# Nanobody mutations at the surface of a Streptomyces DUF4232 protein

The surface covered by the binder consists of short strand segments and neighboring loops of a DUF4232 domain-containing protein from Streptomyces, and it mixes charged, polar and aromatic side chains. The binder is a 122-residue nanobody (VHH). All structures and binding effects described here come from computation, not experiment.

Target sequence: MRTTPAAVTAALVAALTLTACGDSSDTPGTSDEDTASGAAGGKVTACAADKLTVGFGPSNAAPAAGDTGNIPVTLTNTGSTCTLQGVPDTEVHSGDSSWTVSTEEGAAEPKLTLAENAAASFTITYVRGAAGDPEQAVRPERVEFRLPGGGTAQSYAWPDAEVAVKSAEELDMTVSPFLPSGD

Starting nanobody: QVQLQESGGGLVQAGGSLRLSCAVSGSVFSIYIADWYRQAPGKQRELVASLANSGYTNYADSVKGRFTITRDNAKNTVYLQMNSLKPEDTAVYYCHAFIATPDRPLKLDPYWGQGTQVTVSS

Structure prediction before any mutation:
């Protein structure tokens, strides 16, 4: 009984047999290694910031101080197929002040391959602060994102409400890793 | 192409006043944040005044009570009213703004003017 299932899957291993050709290189390859995955040997490079179009929302508003708000951020690839992995470096700015936004701990960071016009997303999560006390809450004016590999930061108008202050150097705010958008 | 052009600088006696203008031309969706910076010879450029589209203002301590930033959205123009001028206000004044264009109304890009000289004689 169990053997039957195993036998079936073993066939997929034979799928590997497609390998013919390996090693070095050499032969095949050109793109090979297979690339093992057969992923295509192509030279798929990391996504470039100027080739990603960013969109916000719709957010789950935080109706009152102390509530949690969520802002989905969508990145649509307008260039050739590229890869995206990790967490965006995120800063929030108000007046002369800025804060680095903490990353969500423990979350998986899958490597995404985005074809032209495909999208990825991440989520900004924040605790709403009470307006009127700058030591307890900050009203962001703009948010900056930088891709994990570096490059130019992109600035956007902050789309939502005041954010609670967690400490002198930290807002009660996190960003998630990039995930596939739209199933 | 979006461009910023300052005007209204010049020579003024201590205690006098000047009003700087920054005209924003080109295809503008919004002037989201507008700023004035200044740079005196041999010094780093410093923020003087900032105005967010919410109306919130911020001023350097050295100019509080003497300088006022305003804007006229119908004319896409930002102003700096400078009163009770002192010799230490002598600098090149620069307009700076985060501006969105109609094709990307949430994307903010920074723009700088070329500067206007303000000289305050004692």
């Amino acid at each position: 009984m169990r053997t039957t299932p195993a036998a079936v899957t073993a066939a997929l291993v034979a799928a590997l047999t497609l390998t013919a050709c390996g090693d070095s290189s050499d032969t095949p390859g050109t793109s090979d290694e297979d690339t093992a995955s057969g992923a295509a040997g192509g030279k798929v490079t990391a996504c470039a910031a100027d080739k990603l179009t960013v969109g916000f929302g719709p957010s789950n508003a935080a109706p009152a101080a102390g509530d949690t708000g969520n802002i989905p951020v969508t990145l649509t690839n307008t260039g050739s197929t590229c890869t995206l992995q990790g967490v965006p470096d995120t800063e929030v700015h108000s007046g002369d002040s800025s804060w680095t936004v903490s990353t969500e701990e423990g979350a998986a960071e899958p490597k995404l391959t985005l074809a032209e016009n495909a999208a990825a997303s991440f989520t900004i999560t924040y605790v709403r602060g009470a307006a009127g006390d700058p030591e307890q809450a900050v009203r962001p004016e703009r948010v900056e994102f930088r891709l994990p590999g570096g490059g130019t930061a992109q600035s956007y108008a902050w789309p939502d409400a005041e954010v609670a202050v967690k400490s002198a150097e930290e807002l009660d705010m996190t960003v998630s890793p990039f995930l596939p958008s739209g199933d | 192409q979006v461009q910023l052009q300052e005007s209204g600088g010049g020579l003024v006696q201590a205690g006098g006043s000047l009003r700087l203008s920054c005209a924003v031309s080109g295809s503008v969706f919004s002037i989201y944040i507008a700023d004035w910076y200044r740079q005196a010879p041999g010094k780093q450029r410093e923020l003087v005044a900032s105005l967010a589209n919410s109306g919130y203002t911020n001023y350097a301590d050295s100019v509080k009570g003497r300088f006022t930033i305003t804007r006229d959205n119908a004319k896409n123009t930002v102003y700096l009213q400078m009163n009770s001028l002192k010799p230490e206000d002598t600098a090149v004044y620069y307009c700076h703004a985060f501006i969105a264009t109609p094709d990307r109304p949430l994307k903010l890009d920074p723009y700088w003017g070329q500067g206007t000289q303000v000289t305050v004689s004692s």

Residues are numbered sequentially along each chain, not by an antibody scheme. In the starting model, the nanobody's CDR3 forms backbone hydrogen bonds from L106 to target A157 and from L108 to target S155, while K107 hydrogen-bonds to target Q154. Nanobody I33 and F98 lie against target R142, Y32 against target E141, and N58 hydrogen-bonds to target D96.

Every mutation is in the nanobody. Each mutant is built on and compared with the current lead, initially the starting design.

## 1. L106Y

L106, in CDR3, contacts target A157 through a backbone hydrogen bond. With tyrosine here, the mutant underperforms in silico. Y106 only grazes target S155, Y156 and A157, and both its backbone bond and the bond from nanobody N58 to target D96 are missing. The ring apparently finds no good seat in this setting.

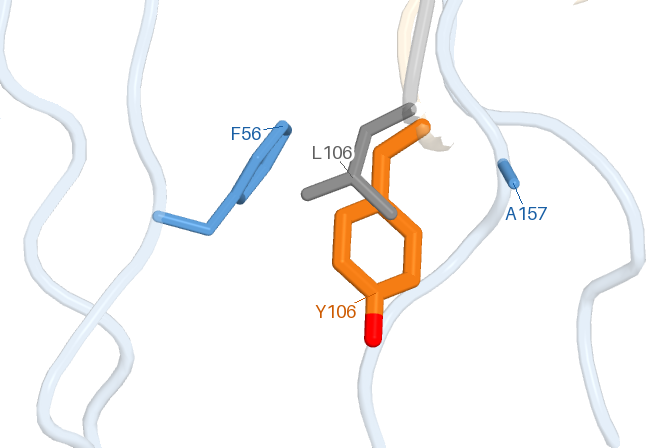
L106Y near target F56 and A157, with the old side chain gray, the new one orange and target residues blue. Only one of the repeated predictions is pictured each time, with dashes for its possible hydrogen bonds; the text counts only contacts that most of the models share.

## 2. F98Y

F98, in CDR3, rests against target R142. Adding a hydroxyl to its ring is predicted to impair binding. No reliable bound arrangement emerges, so the cause is uncertain, though the hydroxyl may lack room or a partner.

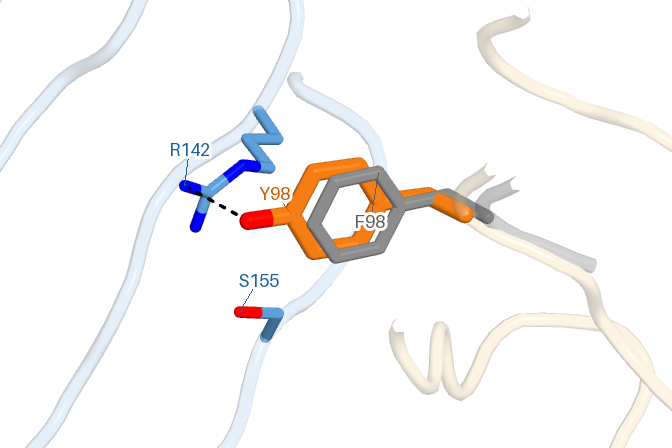
F98Y with target R142 and S155.

## 3. A52H, A100E, R104Y and L106Y

A52, in CDR2, just reaches target E141. In CDR3, A100 has no persistent contact, R104 brushes target T53, V54 and Y156, and L106 bonds to the backbone of target A157. The mutant comes out far ahead in the prediction and becomes the current lead, carrying all four mutations forward.

Y106 keeps the backbone bond and packs against target F56, Y156, A157 and P159, a largely nonpolar patch suited to an aromatic ring. H52 now presses on target E141, and nanobody N58 meets target G95. E100 has no lasting contact, and Y104 only skims target V54. No single mutation can be credited. Since L106Y alone was unfavorable, the tyrosine's fit seems to depend on at least one of its companions.

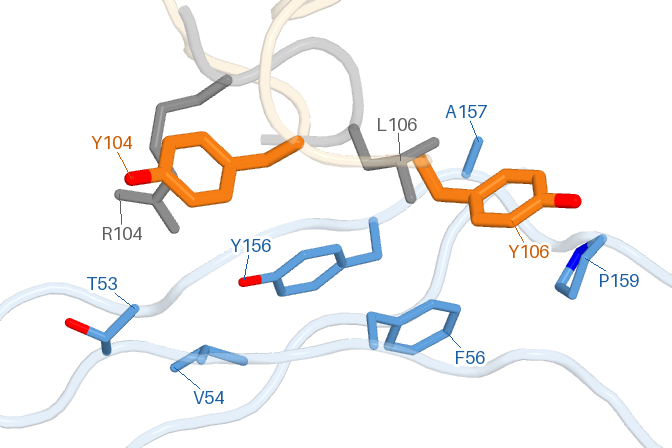
L106Y and R104Y with target T53, V54, F56, Y156, A157 and P159.

## 4. L108W

L108, in CDR3, sits among target R142, S155, Y156 and A157 and shares a backbone hydrogen bond with S155. Tryptophan at this position underperforms badly in silico. The complex cannot be modelled with confidence, plausibly because the broad indole does not fit where leucine does.

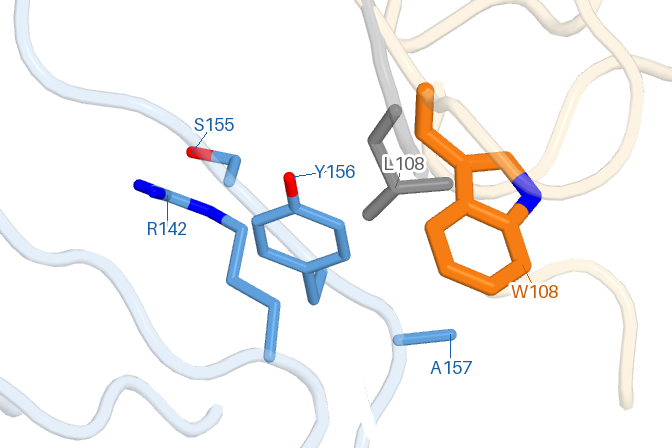
L108W overlaid on the lead's pose, with target R142, S155, Y156 and A157.

## 5. Y56Q

The nanobody's Y56, in CDR2, makes only glancing contact with target E141. Glutamine leaves predicted binding about unchanged, and the current lead is retained. Q56 is just as peripheral, suggesting that the ring contributes little here. Nanobody Y104 gains contact with target T53, without evident benefit.

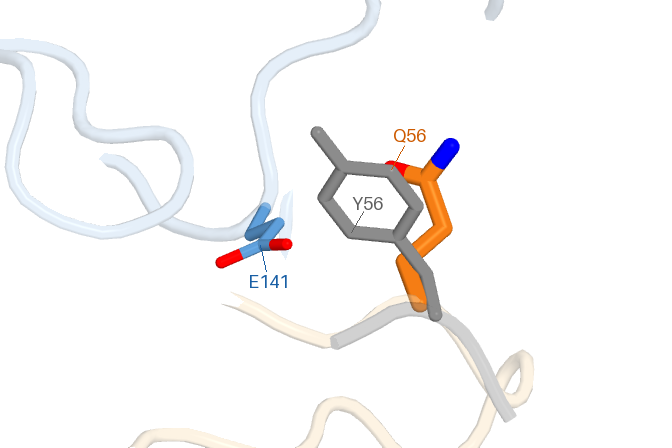
Y56Q with target E141.

## 6. N58T, F98Q, Y106W and L108Y

In the current lead, N58 of CDR2 touches target G95, and F98 meets target R142 and S155. Y106 covers the patch around target F56, while L108 lies between target R142 and the S155–A157 strand. Replacing all four puts the mutant far behind in the prediction. It has no dependable binding geometry, and the loss cannot be assigned to one position.

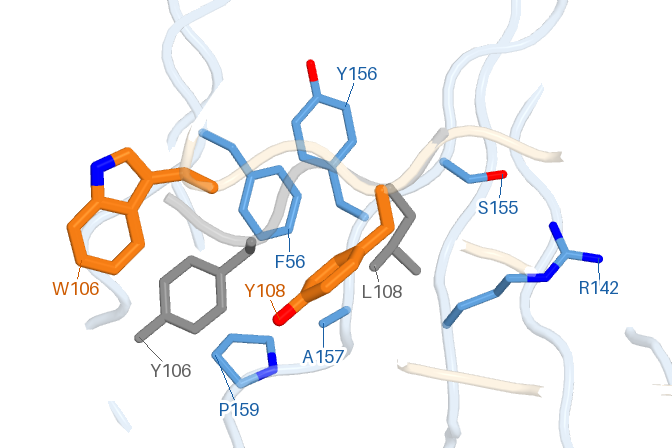
Y106W and L108Y overlaid on the lead's pose, with target F56, R142, S155, Y156, A157 and P159.

## 7. L108R

L108 packs against target R142 and the S155–A157 strand. Arginine is predicted to impair binding severely, and the model settles on no clear placement. A long, positively charged side chain is probably a poor match for leucine's space, especially beside the target's own arginine.

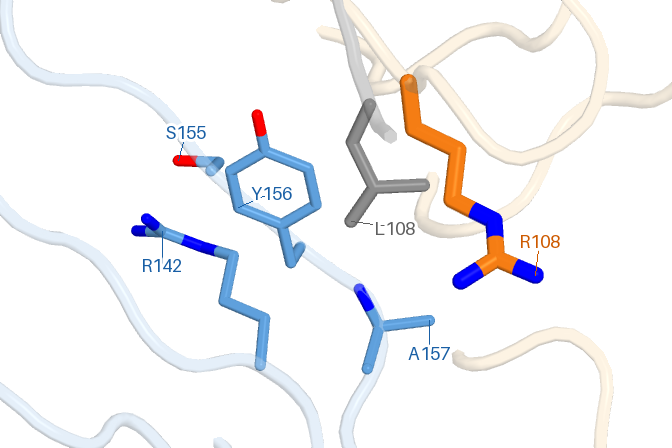
L108R overlaid on the lead's pose, with target R142, S155, Y156 and A157.

## 8. Y32W, Y56M, Y106S and L108F

Y32, in CDR1, hydrogen-bonds to the backbone of target E141 and packs against E141 and A157. Nanobody Y56 is peripheral, whereas Y106 and L108 both pair with the target strand. This combination underperforms by a wide margin in silico, with no trustworthy complex. It removes the Y32 hydroxyl and the Y106 ring while enlarging residue 108, and any of these could contribute.

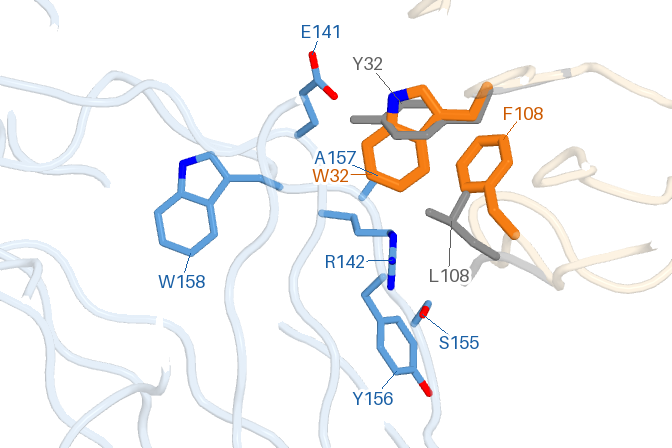
Y32W and L108F overlaid on the lead's pose, with target E141, R142, S155, Y156, A157 and W158.

## 9. L108Y

Tyrosine replaces L108, the leucine lodged against target R142, S155, Y156 and A157. The prediction places this mutant far behind, without a well-defined docking position. As with tryptophan, a rigid ring seems the wrong shape. This mutation alone could account for the result of mutant 6, although that does not clear the other three.

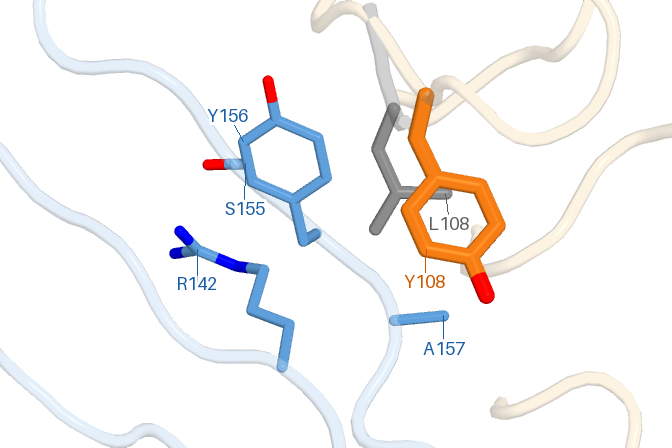
L108Y overlaid on the lead's pose, with target R142, S155, Y156 and A157.

## 10. F98I

The ring of F98 contacts target R142 and S155. Isoleucine is predicted to impair binding greatly, and the bound arrangement becomes uncertain. Hydrophobicity alone is apparently not enough, perhaps because a short, branched side chain cannot reproduce the way a flat ring lies against arginine.

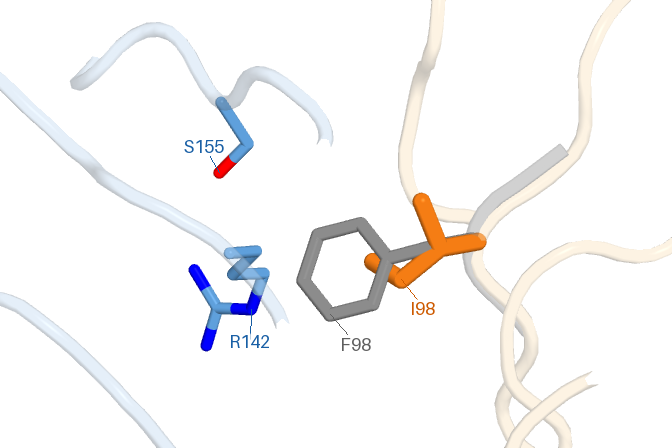
F98I overlaid on the lead's pose, with target R142 and S155.

## 11. L108I

L108, which touches target R142, S155, Y156 and A157, is exchanged for its isomer. The mutant comes out behind in the prediction, though less so than the earlier replacements at this position. I108 preserves the backbone bond and most of the packing but no longer reaches target A157, and nanobody N58 leaves target G95. Moving the branch closer to the backbone probably leaves the site less well filled.

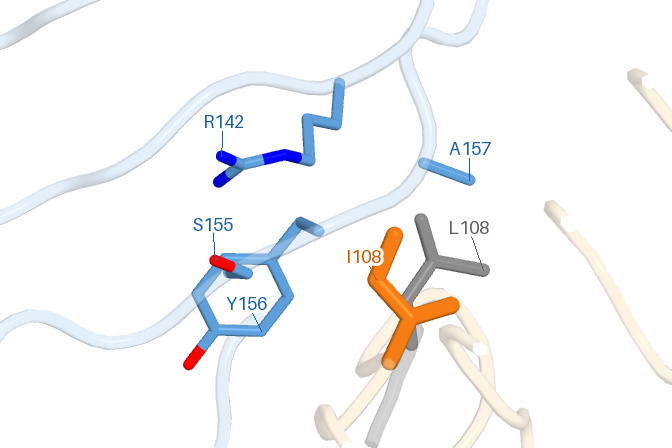
L108I with target R142, S155, Y156 and A157.

## 12. F98Q

Glutamine takes the place of F98, which lies on target R142 and S155. The result underperforms in silico. Q98 still contacts R142 but not S155, and nanobody N58 loses contact with target G95. The flat amide may partly imitate the ring, which would explain a milder penalty than that of isoleucine.

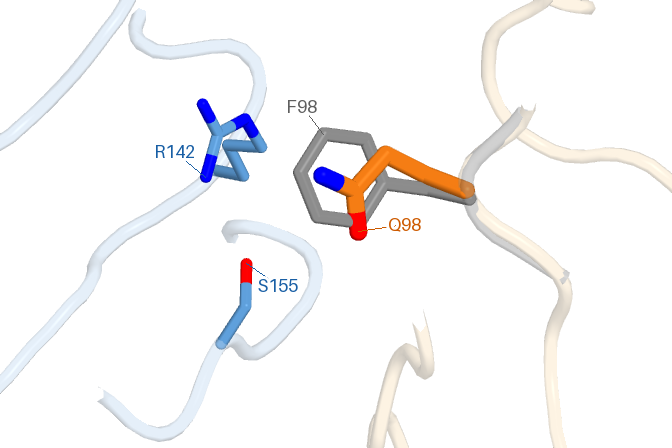
F98Q with target R142 and S155.

## 13. Y56W, N58L, Y106N and K107Q

In CDR2, Y56 brushes target E141 and N58 touches target G95. In CDR3, Y106 covers the patch around target F56, and K107 rests on target Y156. Together, the mutations are predicted to impair binding sharply. No credible complex is obtained. Loss of the Y106 ring is a possible cause, but it is not isolated here.

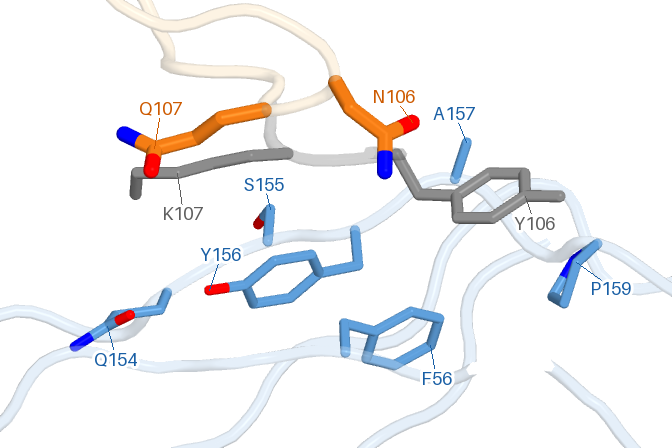
Y106N and K107Q overlaid on the lead's pose, with target F56, Q154, S155, Y156, A157 and P159.

## 14. Y59A

Y59, in CDR2, has no sustained contact with the target. The alanine mutant outperforms the current lead in silico and replaces it, so A59 is carried forward.

A59 also stays clear of the target, but nanobody H52 gains a hydrogen bond to target E141 and packing against target G95. Meanwhile, nanobody N58 gives up G95, and Y106 loses contact with target Y156. The effect appears indirect: removing the ring may let CDR2 settle so that the histidine can pair with the acidic E141.

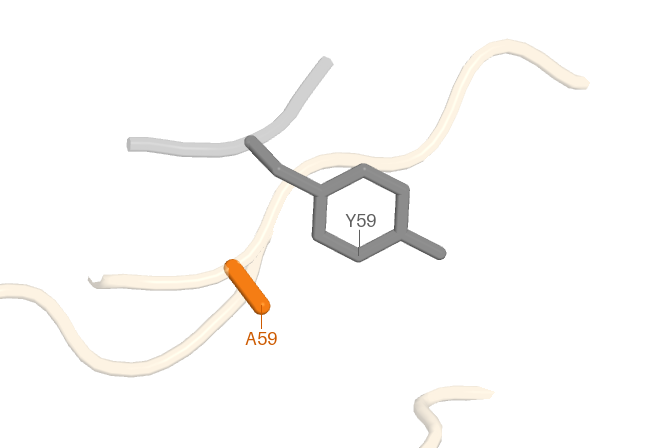
Y59A, with no target residue close enough to be drawn.

## 15. Y32R, S54D, Y106F and L108N

Y32 bonds to the backbone of target E141, which S54 of CDR2 only grazes. Y106 lies on target F56, A157 and P159, and L108 on target R142 and the adjacent strand. This mutant comes out far behind in the prediction and cannot be positioned reliably. A polar replacement for the sensitive L108 is one suspect, as is an added negative charge near target E141, but their effects cannot be separated.

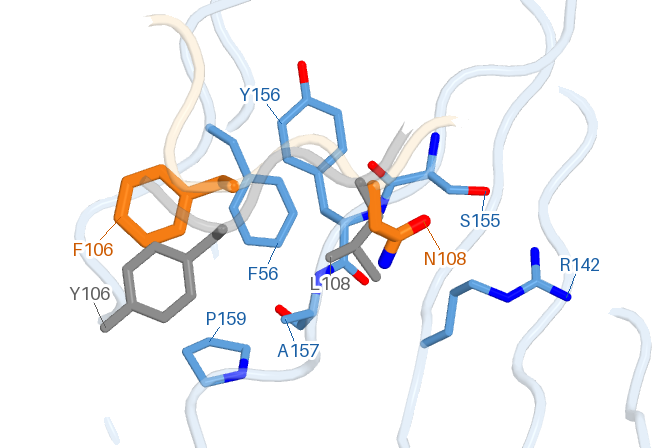
L108N and Y106F overlaid on the lead's pose, with target F56, R142, S155, Y156, A157 and P159.

## 16. Y106A

Y106 packs against target F56, A157 and P159 and forms a backbone bond with A157. Truncation to alanine is predicted to impair binding greatly. The backbone bond survives, but the packing disappears, the nanobody shifts, and its H52 loses both target G95 and the bond to target E141. In this background, the ring seems to steady the whole interface.

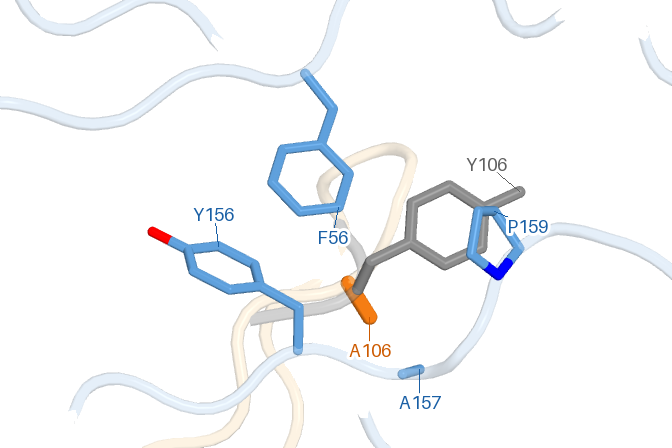
Y106A with target F56, Y156, A157 and P159.

## 17. L108M

L108 retains its contacts with target R142, S155, Y156 and A157 in the current lead. Methionine here underperforms heavily in silico, leaving the binding mode unresolved. Because it is nonpolar and similar in volume, the result suggests that the site depends on leucine's particular branched shape.

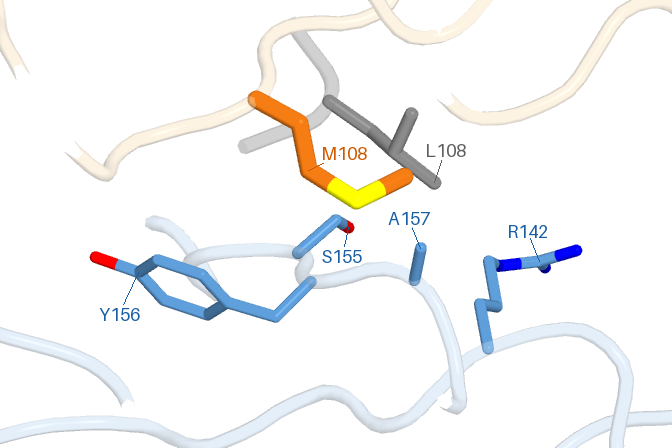
L108M overlaid on the lead's pose, with target R142, S155, Y156 and A157.

## 18. F98W

F98, against target R142 and S155, is enlarged to tryptophan. The mutant comes out behind in the prediction. W98 touches the same two residues, while nanobody N58 loses its packing against target D96. The larger ring gains no new partner, and the contacts do not fully explain the decline.

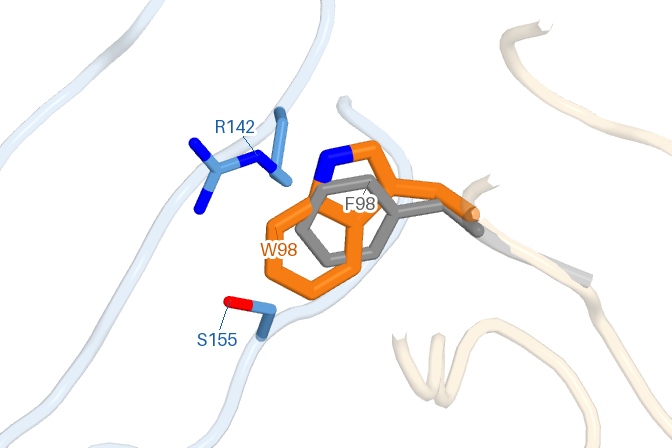
F98W with target R142 and S155.

## What the target wants from a binder

The best design is mutant 14, which carries A52H, Y59A, A100E, R104Y and L106Y. It far outperforms the starting nanobody in silico, and its interface is modelled with confidence.

Final nanobody: QVQLQESGGGLVQAGGSLRLSCAVSGSVFSIYIADWYRQAPGKQRELVASLHNSGYTNAADSVKGRFTITRDNAKNTVYLQMNSLKPEDTAVYYCHAFIETPDYPYKLDPYWGQGTQVTVSS

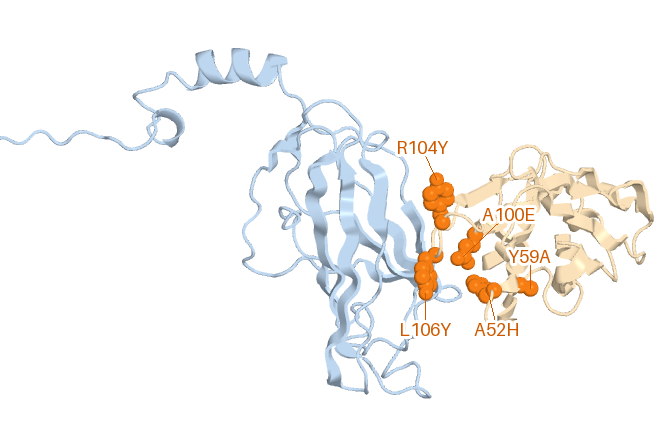
The final complex, with the target pale blue, the nanobody pale orange and side chains that differ from the start shown as orange spheres.

The predictions favor a CDR3 that pairs with the backbone of target S155 and A157 and fits closely around that strand. Nanobody position 108 calls for leucine, with even isoleucine falling short. At 98, phenylalanine suits target R142 and S155 better than tyrosine, tryptophan, isoleucine or glutamine. At 106, tyrosine covers target F56, A157 and P159, although it is unfavorable when added alone to the starting design.

Around this core, the favored model places hydrogen-bonding side chains at nanobody Y32 and H52 for target E141, and at N58 for target D96, with K107 resting on target Y156. None of these four positions was varied alone, so their requirements are less certain. Glutamine was tolerated at nanobody position 56 in an earlier lead, and alanine is preferred to tyrosine at 59 despite making no contact.

The predictions argue against bulky, charged or differently shaped side chains at nanobody position 108, against replacing F98, and against removing the ring at 106 once it is seated.